# Reshaping an antibody against a phage tail assembly protein

The surface this antibody covered had two main parts: a helical stretch running to the target's C-terminus, where lysine and arginine stood among hydrophobic residues, and an N-terminal segment of loop and strand. The target was a phage tail assembly protein from Bacillota.

Target sequence: MPQSNEYLIQFKKPYTFEGNEHTEVDLSNLENLTTGDLIRADGQFGESGQFAVMNEMTTGYACILAAKATGKPVEFFQQLPAVEGVKVKRVVMGFFNA

Starting antibody Fv: VH: QVQLVQSGAEVKKPGASVKVSCKAFGYTFTRRYIHWVRQAPGQGLEWVGWIHPRNGNTNYAQKFQGRVTMTRDTSISTAYMELSRLRSDDTAVYYCARYHVVEGNLDIWGQGTMVTVSS VL: DIQMTQSPSSVSASVGDRVTIACRASESIDDSLNWYQQRPGKAPQLLIYADDRLESGVPSRFSGSGSGTDFTLTINSLQPEDFATYYCQQEHLGRITFGGGTKLEIK

Computed backbone of the complex, before any changes:
Amino acid sequence: MPQSNEYLIQFKKPYTFEGNEHTEVDLSNLENLTTGDLIRADGQFGESGQFAVMNEMTTGYACILAAKATGKPVEFFQQLPAVEGVKVKRVVMGFFNA
Amino acid sequence: QVQLVQSGAEVKKPGASVKVSCKAFGYTFTRRYIHWVRQAPGQGLEWVGWIHPRNGNTNYAQKFQGRVTMTRDTSISTAYMELSRLRSDDTAVYYCARYHVVEGNLDIWGQGTMVTVSS
Amino acid sequence: DIQMTQSPSSVSASVGDRVTIACRASESIDDSLNWYQQRPGKAPQLLIYADDRLESGVPSRFSGSGSGTDFTLTINSLQPEDFATYYCQQEHLGRITFGGGTKLEIK
């Protein structure tokens, strides 16, 4: 199978979250986040007790932005198998470096 | 057809600079990182660094800091890698390759540019 | 940086043989491992991504497996066109590391 586009993560194995099976997640809506969304994400990251000089370099912040872009709960991303979670982080970091 | 087409072979003397070009076809050039990888004769693959064409941001391997400069011209969908203060052990084939951010791999490669550094 | 060690550095085999190539990371990686094939005089080509998924057009005799620190590439029923050098590759924090390569020579 060809690789997905740069915003679509196709899971290696089906991922069950809250009783539902998921085979992919599309992060393309990251492009539509507003400055207000980023401000809210910074606040949510701080409330979690996490701290970083560069929030966008952390897995925790990446999950928050992915949740915001998809409308999914942050736990969806936090409970991903690590191999899928690092893909989420790469997409979010790529968004900031673009 | 997606492809990367590189400039032709170069022969340089030690101390000179070389600038290799990499022109993209068949996809939106500004949406994907370009990585540079080199291969000395008979040796393995060595990562040099990347550029993101949208904004020109770069990241270089430590070994090349201070000697490599990656740039791009978005109007002609072309990435460049310039290596300065050349020495004989910079003799290699230099590849550009397109990065797939989700999978962390290089899915399209240029044909390579041979750079020979000799006295 | 994470070091990638490939073994063996070279292997000779006959058409029809089963060949296994190993790649070991210096520390556990959570990322997908990728494999490339480089035929003599050609650019590398992506062969396997996400540890075990075949790139488009790659024959089913190729397979990948492994996790953590230990990964393998297997070629079942070796064909003459499989004579090439194989590289594993990982990415961490935007930086790419290749294994040293395994040269497959066909007897």

Every structure and outcome we will consider came from calculation, with no measurement behind it. Antibody residues carry H: or L: for the heavy or light chain, numbered sequentially along each, and target residues have no prefix. Each trial was compared with the current lead, initially the starting design.

## Trial 1: H:E103Y/L:S32N

We begin in CDR-H3, where H:Glu103 formed a salt bridge with Lys87. In CDR-L1, L:Ser32 just grazed Val83 and Lys87. The double mutant was predicted to bind about as well as the start and was not kept. The tyrosine hydrogen-bonded to the Gln10 backbone, and the asparagine brushed Arg90. L:Asp31 took over the pairing with Lys87, perhaps compensating for the missing glutamate.

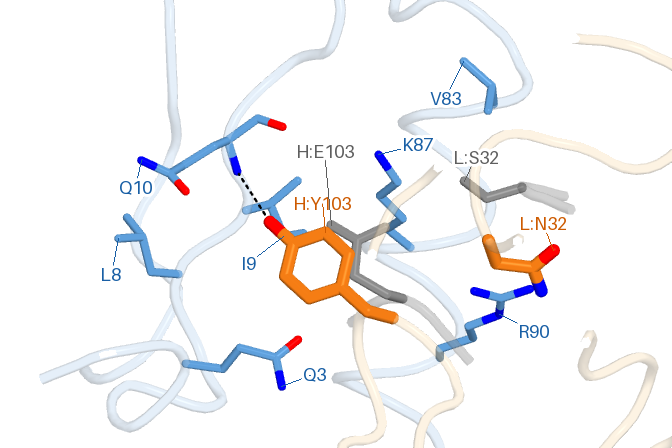
H:E103Y/L:S32N near Gln10, Lys87 and Arg90, with old side chains gray, new ones orange and target residues blue. Each close-up shows one of several predicted models, with close polar atoms joined by dashes; the description keeps to bonds found in a majority of the models.

## Trial 2: L:D52W/L:L54I

Both positions lay in CDR-L2, with L:Asp52 lightly touching Lys12 and L:Leu54 just reaching Met1. The calculation disfavored the pair. No reliable complex emerged, so we can only suspect that a bulky ring was a poor substitute for an acid beside a lysine.

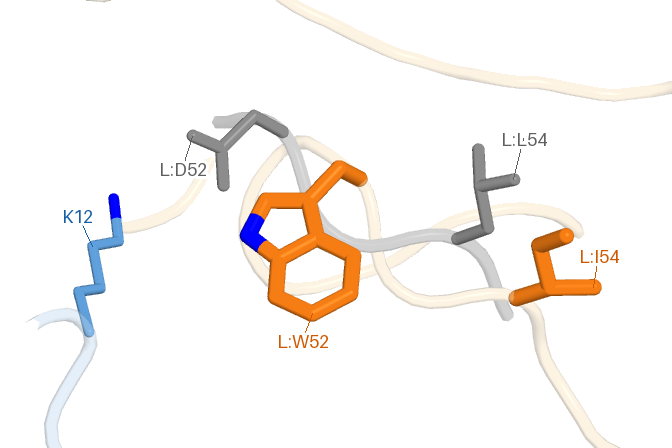
L:D52W/L:L54I, shown with Lys12.

## Trial 3: H:E103T/L:D31L

Here two acids were replaced: H:Glu103, the partner of Lys87, and L:Asp31 of CDR-L1, which rested on Val86 and paired with Arg90. This variant was expected to be a far weaker binder. Its placement was uncertain, but withdrawing both charges from a basic helix was a plausible cause.

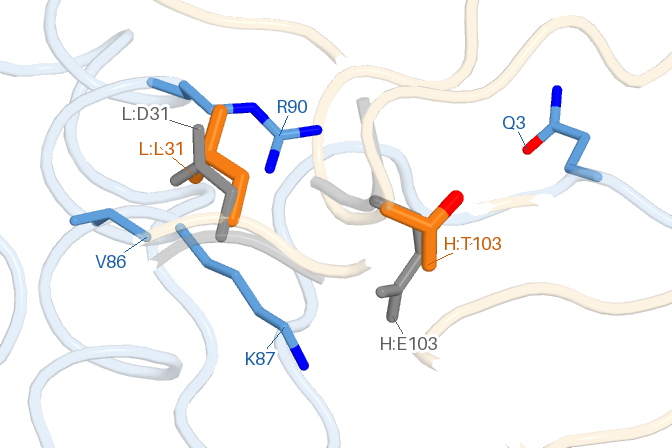
H:E103T/L:D31L beside Val86, Lys87 and Arg90.

## Trial 4: H:R54V/L:L54F

H:Arg54, in CDR-H2, lay against the target's last residue, Ala98, while L:Leu54 skimmed its first, Met1. The mutant underperformed badly in silico, leaving the start in the lead. Without a trustworthy structure, contacts could not explain the drop.

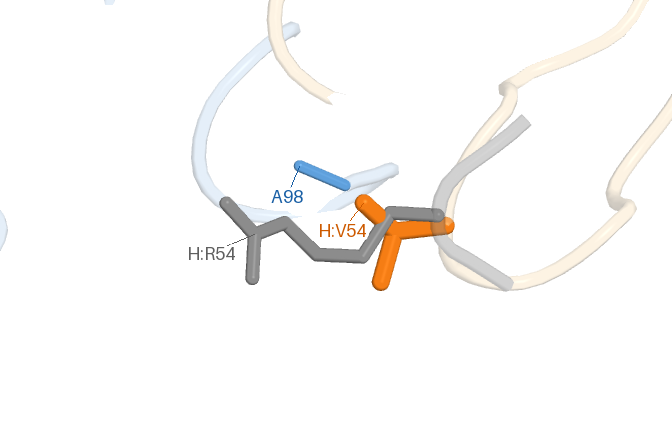
H:R54V near Ala98, with the variant laid onto the earlier design's pose.

## Trial 5: H:E103Y/L:D30L

Tyrosine again replaced the glutamate paired with Lys87, this time alongside a mutation of L:Asp30, which touched Ala82 from CDR-L1. The modelled interaction got stronger, and this became the current lead.

H:Tyr103 settled against Met1 and Lys87, and L:Leu30 against Val86. Nearby, H:His100 reached Met1 and Glu6, and H:Arg98 hydrogen-bonded to Gln3, although H:Arg54 left Ala98. Leucine probably suited that nonpolar patch of helix better than aspartate did, but neither mutation was tested alone, so the credit belongs to the pair.

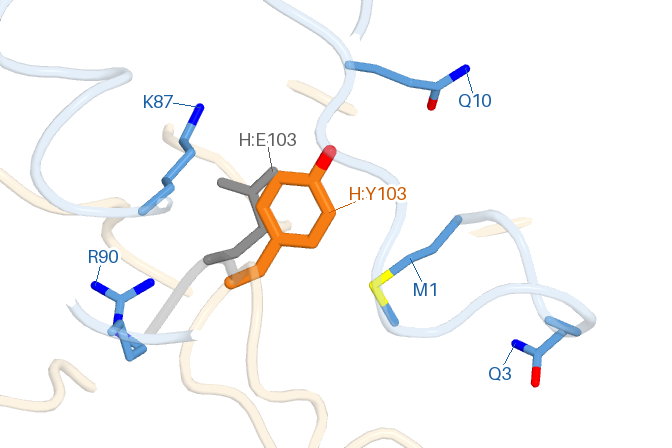
H:E103Y among Met1, Gln3, Lys87 and Arg90.

## Trial 6: H:Y33F/H:W50N

In CDR-H1, H:Tyr33 covered Gly94 and Asn97 and hydrogen-bonded to the Gly94 backbone. H:Trp50, in CDR-H2, made glancing contact with Asn97. The variant was predicted to bind worse and was set aside. Neither new residue held a steady contact, and the bond from H:Arg98 to Gln3 disappeared. Possibly the large tryptophan had helped support its aromatic neighbor.

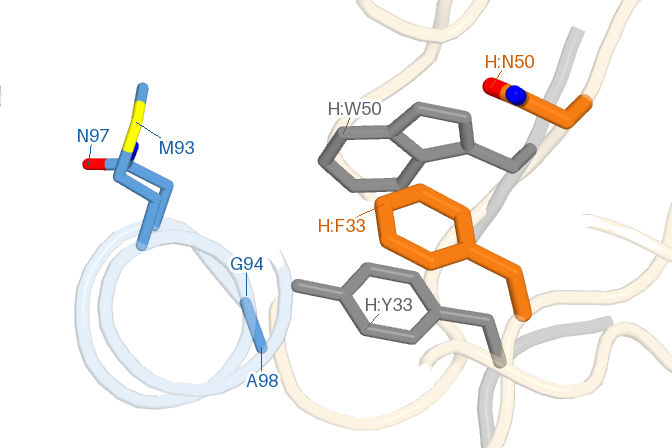
H:Y33F/H:W50N facing Gly94, Asn97 and Ala98.

## Trial 7: L:D51A

Now consider a single mutation in CDR-L2, where L:Asp51 formed a salt bridge with Lys12. Alanine was favored by the calculation and joined the current lead.

It scarcely reached Lys12, but L:Asp31 now paired with both Lys12 and Lys87, and L:Leu30 gained Val83. Some heavy-chain contacts with Met1 and Gln3 were lost. One reading is that the region held more acid than it needed: neighboring carboxylates repel one another and are costly to remove from water, and another aspartate could serve the same lysine.

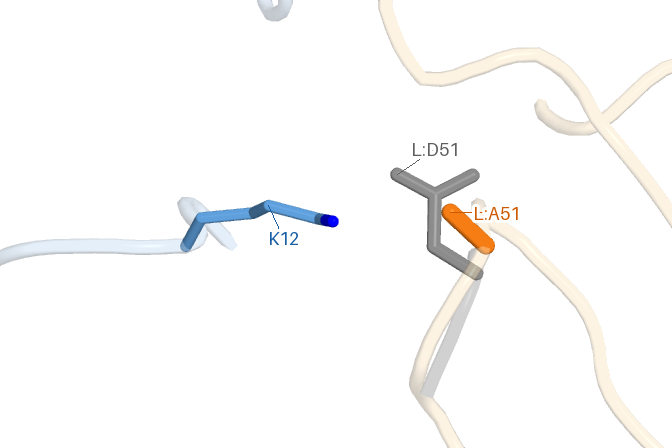
L:D51A next to Lys12.

## Trial 8: H:V101E/H:Y103D

Back in CDR-H3, H:Val101 nestled against Tyr7, Arg90 and Val91, and H:Tyr103 leaned on Lys87. With acids at both sites, the modelled interaction got weaker. H:Asp103 did form a salt bridge with Lys87, but H:Glu101 lay against Val91 and Gly94, which offered no countercharge. L:Arg53 also came close to the similarly charged Lys87. These costs may have outweighed the new bridge.

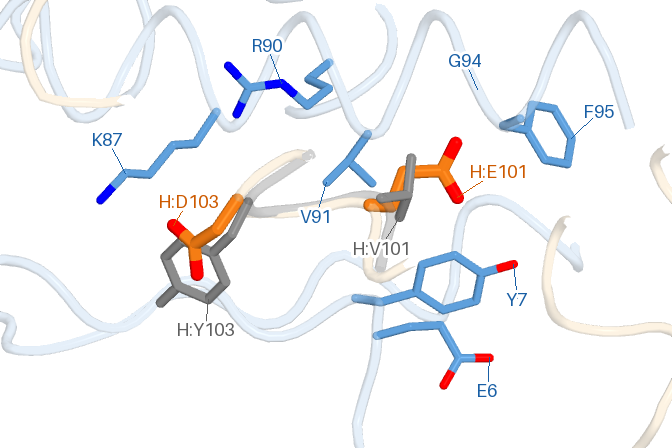
H:V101E/H:Y103D with Tyr7, Lys87, Arg90, Val91 and Gly94.

## Trial 9: H:Y33F/L:R53L

Both original residues made hydrogen bonds to the target's backbone, H:Tyr33 at Gly94 and L:Arg53, from CDR-L2, at Gln10 and Phe11. The variant outperformed the current lead in silico, and both mutations were carried forward.

H:Phe33 stayed on Gly94 and Asn97, L:Leu53 lay against Lys12, and L:Leu93 reached Met57, while L:Asp31 lost its bridge to Lys87. Removing a positive charge near the target's lysines may have helped. Notice, too, that the phenylalanine held its place with H:Trp50 present, hinting that the tryptophan's loss mattered in trial 6.

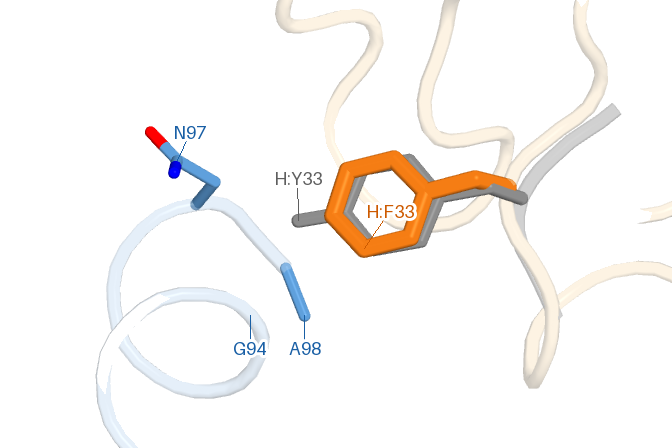
H:Y33F beside Gly94, Asn97 and Ala98.

## Trial 10: L:D31H/L:Y49I

L:Asp31 paired with Lys12 and touched Val83, while the framework residue L:Tyr49 held Met1 through packing and a hydrogen bond to its backbone. The calculation strongly disfavored replacing them. It gave no dependable binding geometry, so the loss of those interactions remained only a likely explanation.

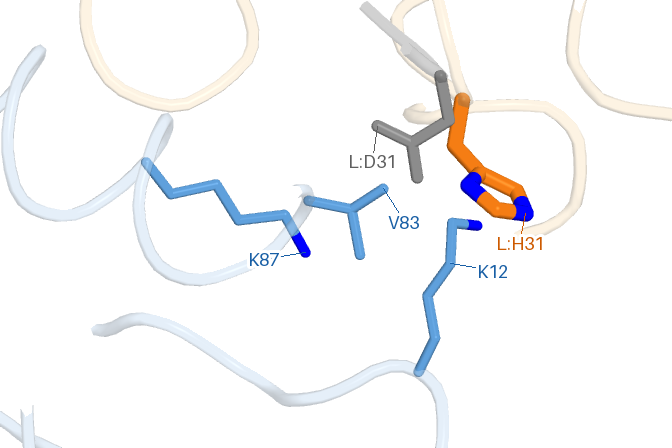
L:D31H with Lys12, Val83 and Lys87.

## Trial 11: H:R54G/L:Y49F

These residues held opposite ends of the target chain. H:Arg54 again rested on Ala98 and L:Tyr49 on Met1, each hydrogen-bonding to its partner's backbone. The mutant was expected to be a weaker binder. Neither replacement kept a stable contact, plausibly because glycine has no side chain and phenylalanine lacks the hydroxyl.

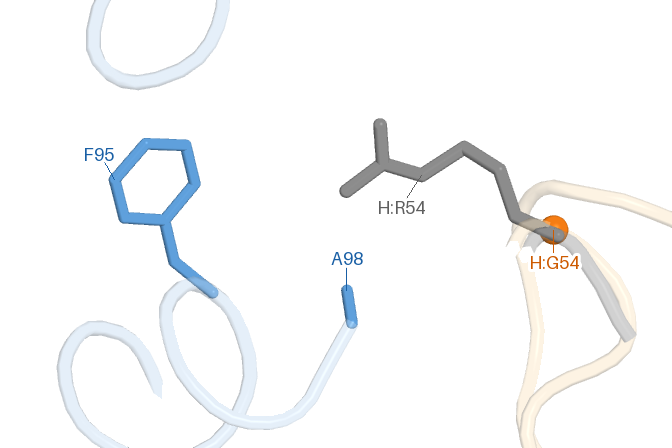
H:R54G near Phe95 and Ala98.

## Trial 12: H:V101F/L:D52Q

In the current lead, H:Val101 sat against Arg90 and Val91, and L:Asp52 formed a salt bridge with Lys12. This pair of mutations was predicted to bind far worse. The glutamine only brushed Lys12. The phenylalanine met Val91 and Gly94, while H:Phe33 and H:Trp50 lost Asn97 and H:His52 lost Ala98. The larger ring may have levered the heavy chain away, compounding the lost charge pair.

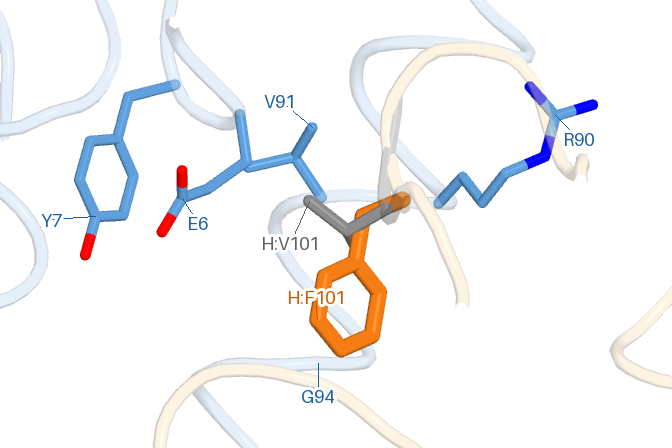
H:V101F among Tyr7, Arg90, Val91 and Gly94.

## Trial 13: H:R31L/H:R54Y

H:Arg31 of CDR-H1 formed a salt bridge with the target's Glu31, and H:Arg54 held Ala98. Without these arginines, the modelled interaction got much weaker. The leucine merely skirted Glu6, Tyr7 and Glu31, the tyrosine found no lasting partner, and H:Asn55 lost its bond to the Asn97 backbone. Positive charge probably suited both the acidic patch and the chain's end.

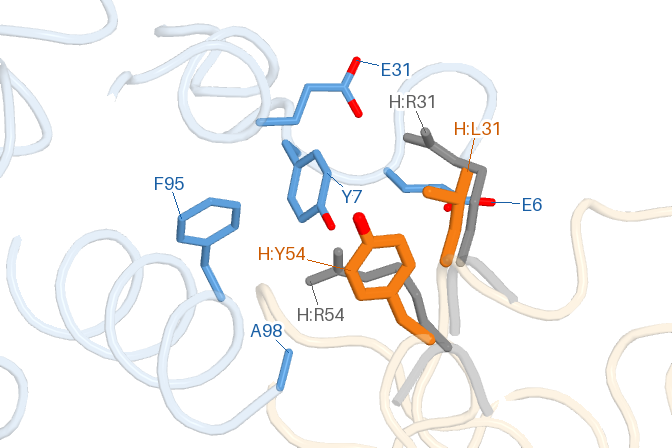
H:R31L/H:R54Y with Glu6, Tyr7, Glu31 and Ala98.

## Trial 14: H:R32G/L:D31N

One position along, H:Arg32 lay against Glu6, while L:Asp31 engaged Lys12 and Val83. The variant underperformed by a wide margin in silico. Glycine made no consistent contact, and asparagine kept Val83 but lost the salt bridge. L:Ala50 and L:Leu53 also let go of Lys12, and L:Leu30 of Val86. Since asparagine nearly matches aspartate in shape, charge may have mattered here, although the glycine could share the blame.

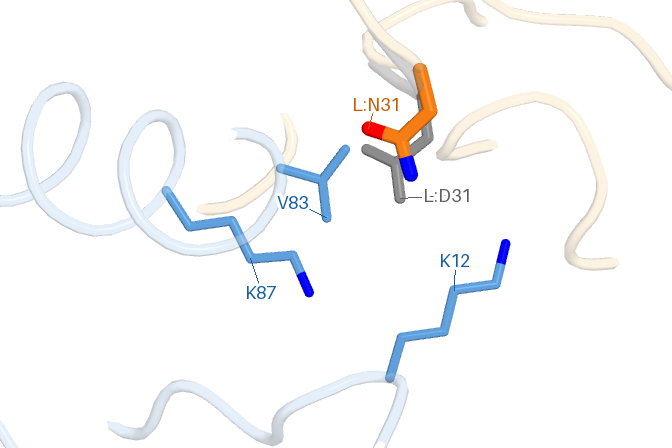
L:D31N beside Lys12, Val83 and Lys87.

## Trial 15: L:L30W/L:S32L

L:Leu30 covered Ala82, Val83 and Val86, and L:Ser32 hydrogen-bonded to Arg90. Enlarging both was disfavored by the calculation. Tryptophan covered the same patch, and L:Leu32 traded the hydrogen bond for packing against Lys87. Although Arg90 gained bonds from the heavy chain, L:Leu93 lost Met57 and Met93, suggesting that the added bulk shifted the light chain.

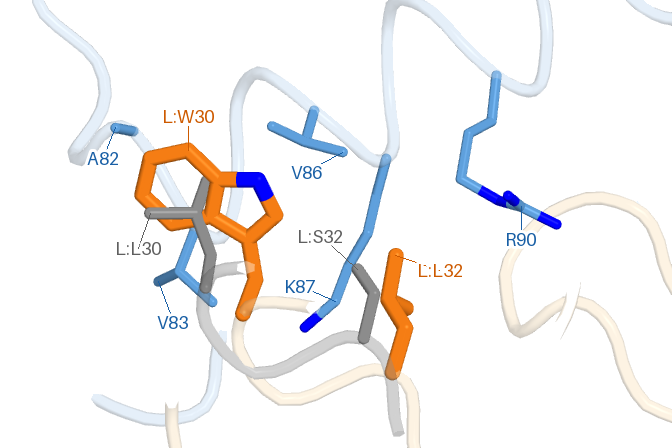
L:L30W/L:S32L along Ala82, Val83, Val86, Lys87 and Arg90.

## Trial 16: L:E55Q

L:Glu55, in CDR-L2, had only a marginal contact with Met1. Predicted binding was essentially unchanged, and the current lead stayed. Glutamine made no persistent contact, as might be expected at a peripheral position where charge mattered little.

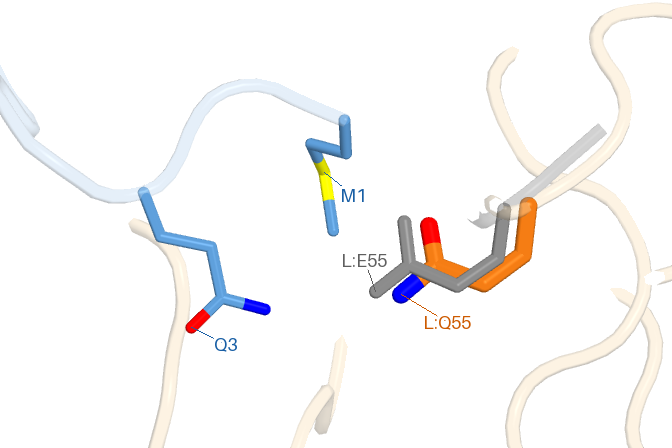
L:E55Q near Met1 and Gln3.

## Trial 17: H:H52F

H:His52, in CDR-H2, rested against Ala98. With phenylalanine there, the antibody was predicted to bind worse. The new ring still touched Ala98, but neighboring H:Asn55 lost its packing there and its bond to the Asn97 backbone, and L:Leu93 left Met57. The smaller, polar histidine probably fitted that hydrogen-bonded neighborhood better.

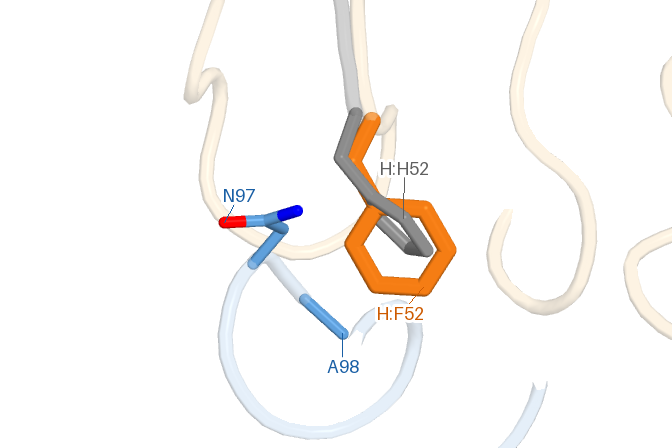
H:H52F beside Asn97 and Ala98.

## H:Y33F/H:E103Y/L:D30L/L:D51A/L:R53L together

The best design of the series was the lead from trial 9, which also carried the mutations of trials 5 and 7. It was expected to be a far stronger binder than the start, and its interface was modelled with confidence.

Final sequence: VH: QVQLVQSGAEVKKPGASVKVSCKAFGYTFTRRFIHWVRQAPGQGLEWVGWIHPRNGNTNYAQKFQGRVTMTRDTSISTAYMELSRLRSDDTAVYYCARYHVVYGNLDIWGQGTMVTVSS VL: DIQMTQSPSSVSASVGDRVTIACRASESILDSLNWYQQRPGKAPQLLIYAADLLESGVPSRFSGSGSGTDFTLTINSLQPEDFATYYCQQEHLGRITFGGGTKLEIK

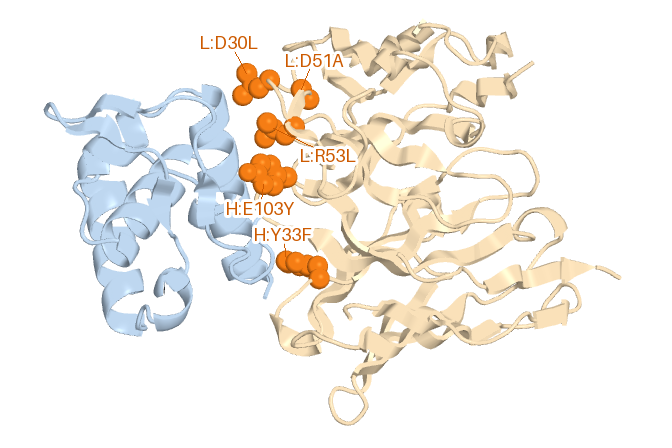
The whole final complex, with the target pale blue, the binder pale orange and side chains that differ from the start as orange spheres.

So what did this target want? Along its helical face, the predictions favored moderate hydrophobic side chains: L:Leu30 on Ala82, Val83 and Val86, and H:Val101 on Arg90 and Val91. Aromatic rings accompanied them, H:Tyr103 against Met1 and Lys87, and H:Phe33 with H:Trp50 around Asn97. Around Lys12, the preferred design kept acids at L:Asp31 and L:Asp52, with neutral L:Ala51 and L:Leu53 beside them, while L:Ser32 and L:Glu91 gave Arg90 polar partners.

Elsewhere, the predictions favored keeping H:Arg31 and H:Arg32 facing Glu31 and Glu6, L:Tyr49 on Met1, and the polar cluster of H:His52, H:Arg54 and H:Asn55 at the C-terminus. They disfavored variants that neutralized L:Asp31, removed those arginines, put charge or bulk in place of H:Val101, or crowded CDR-L1. Most of these preferences came from paired mutations, so they are firmer for the combinations than for any single residue.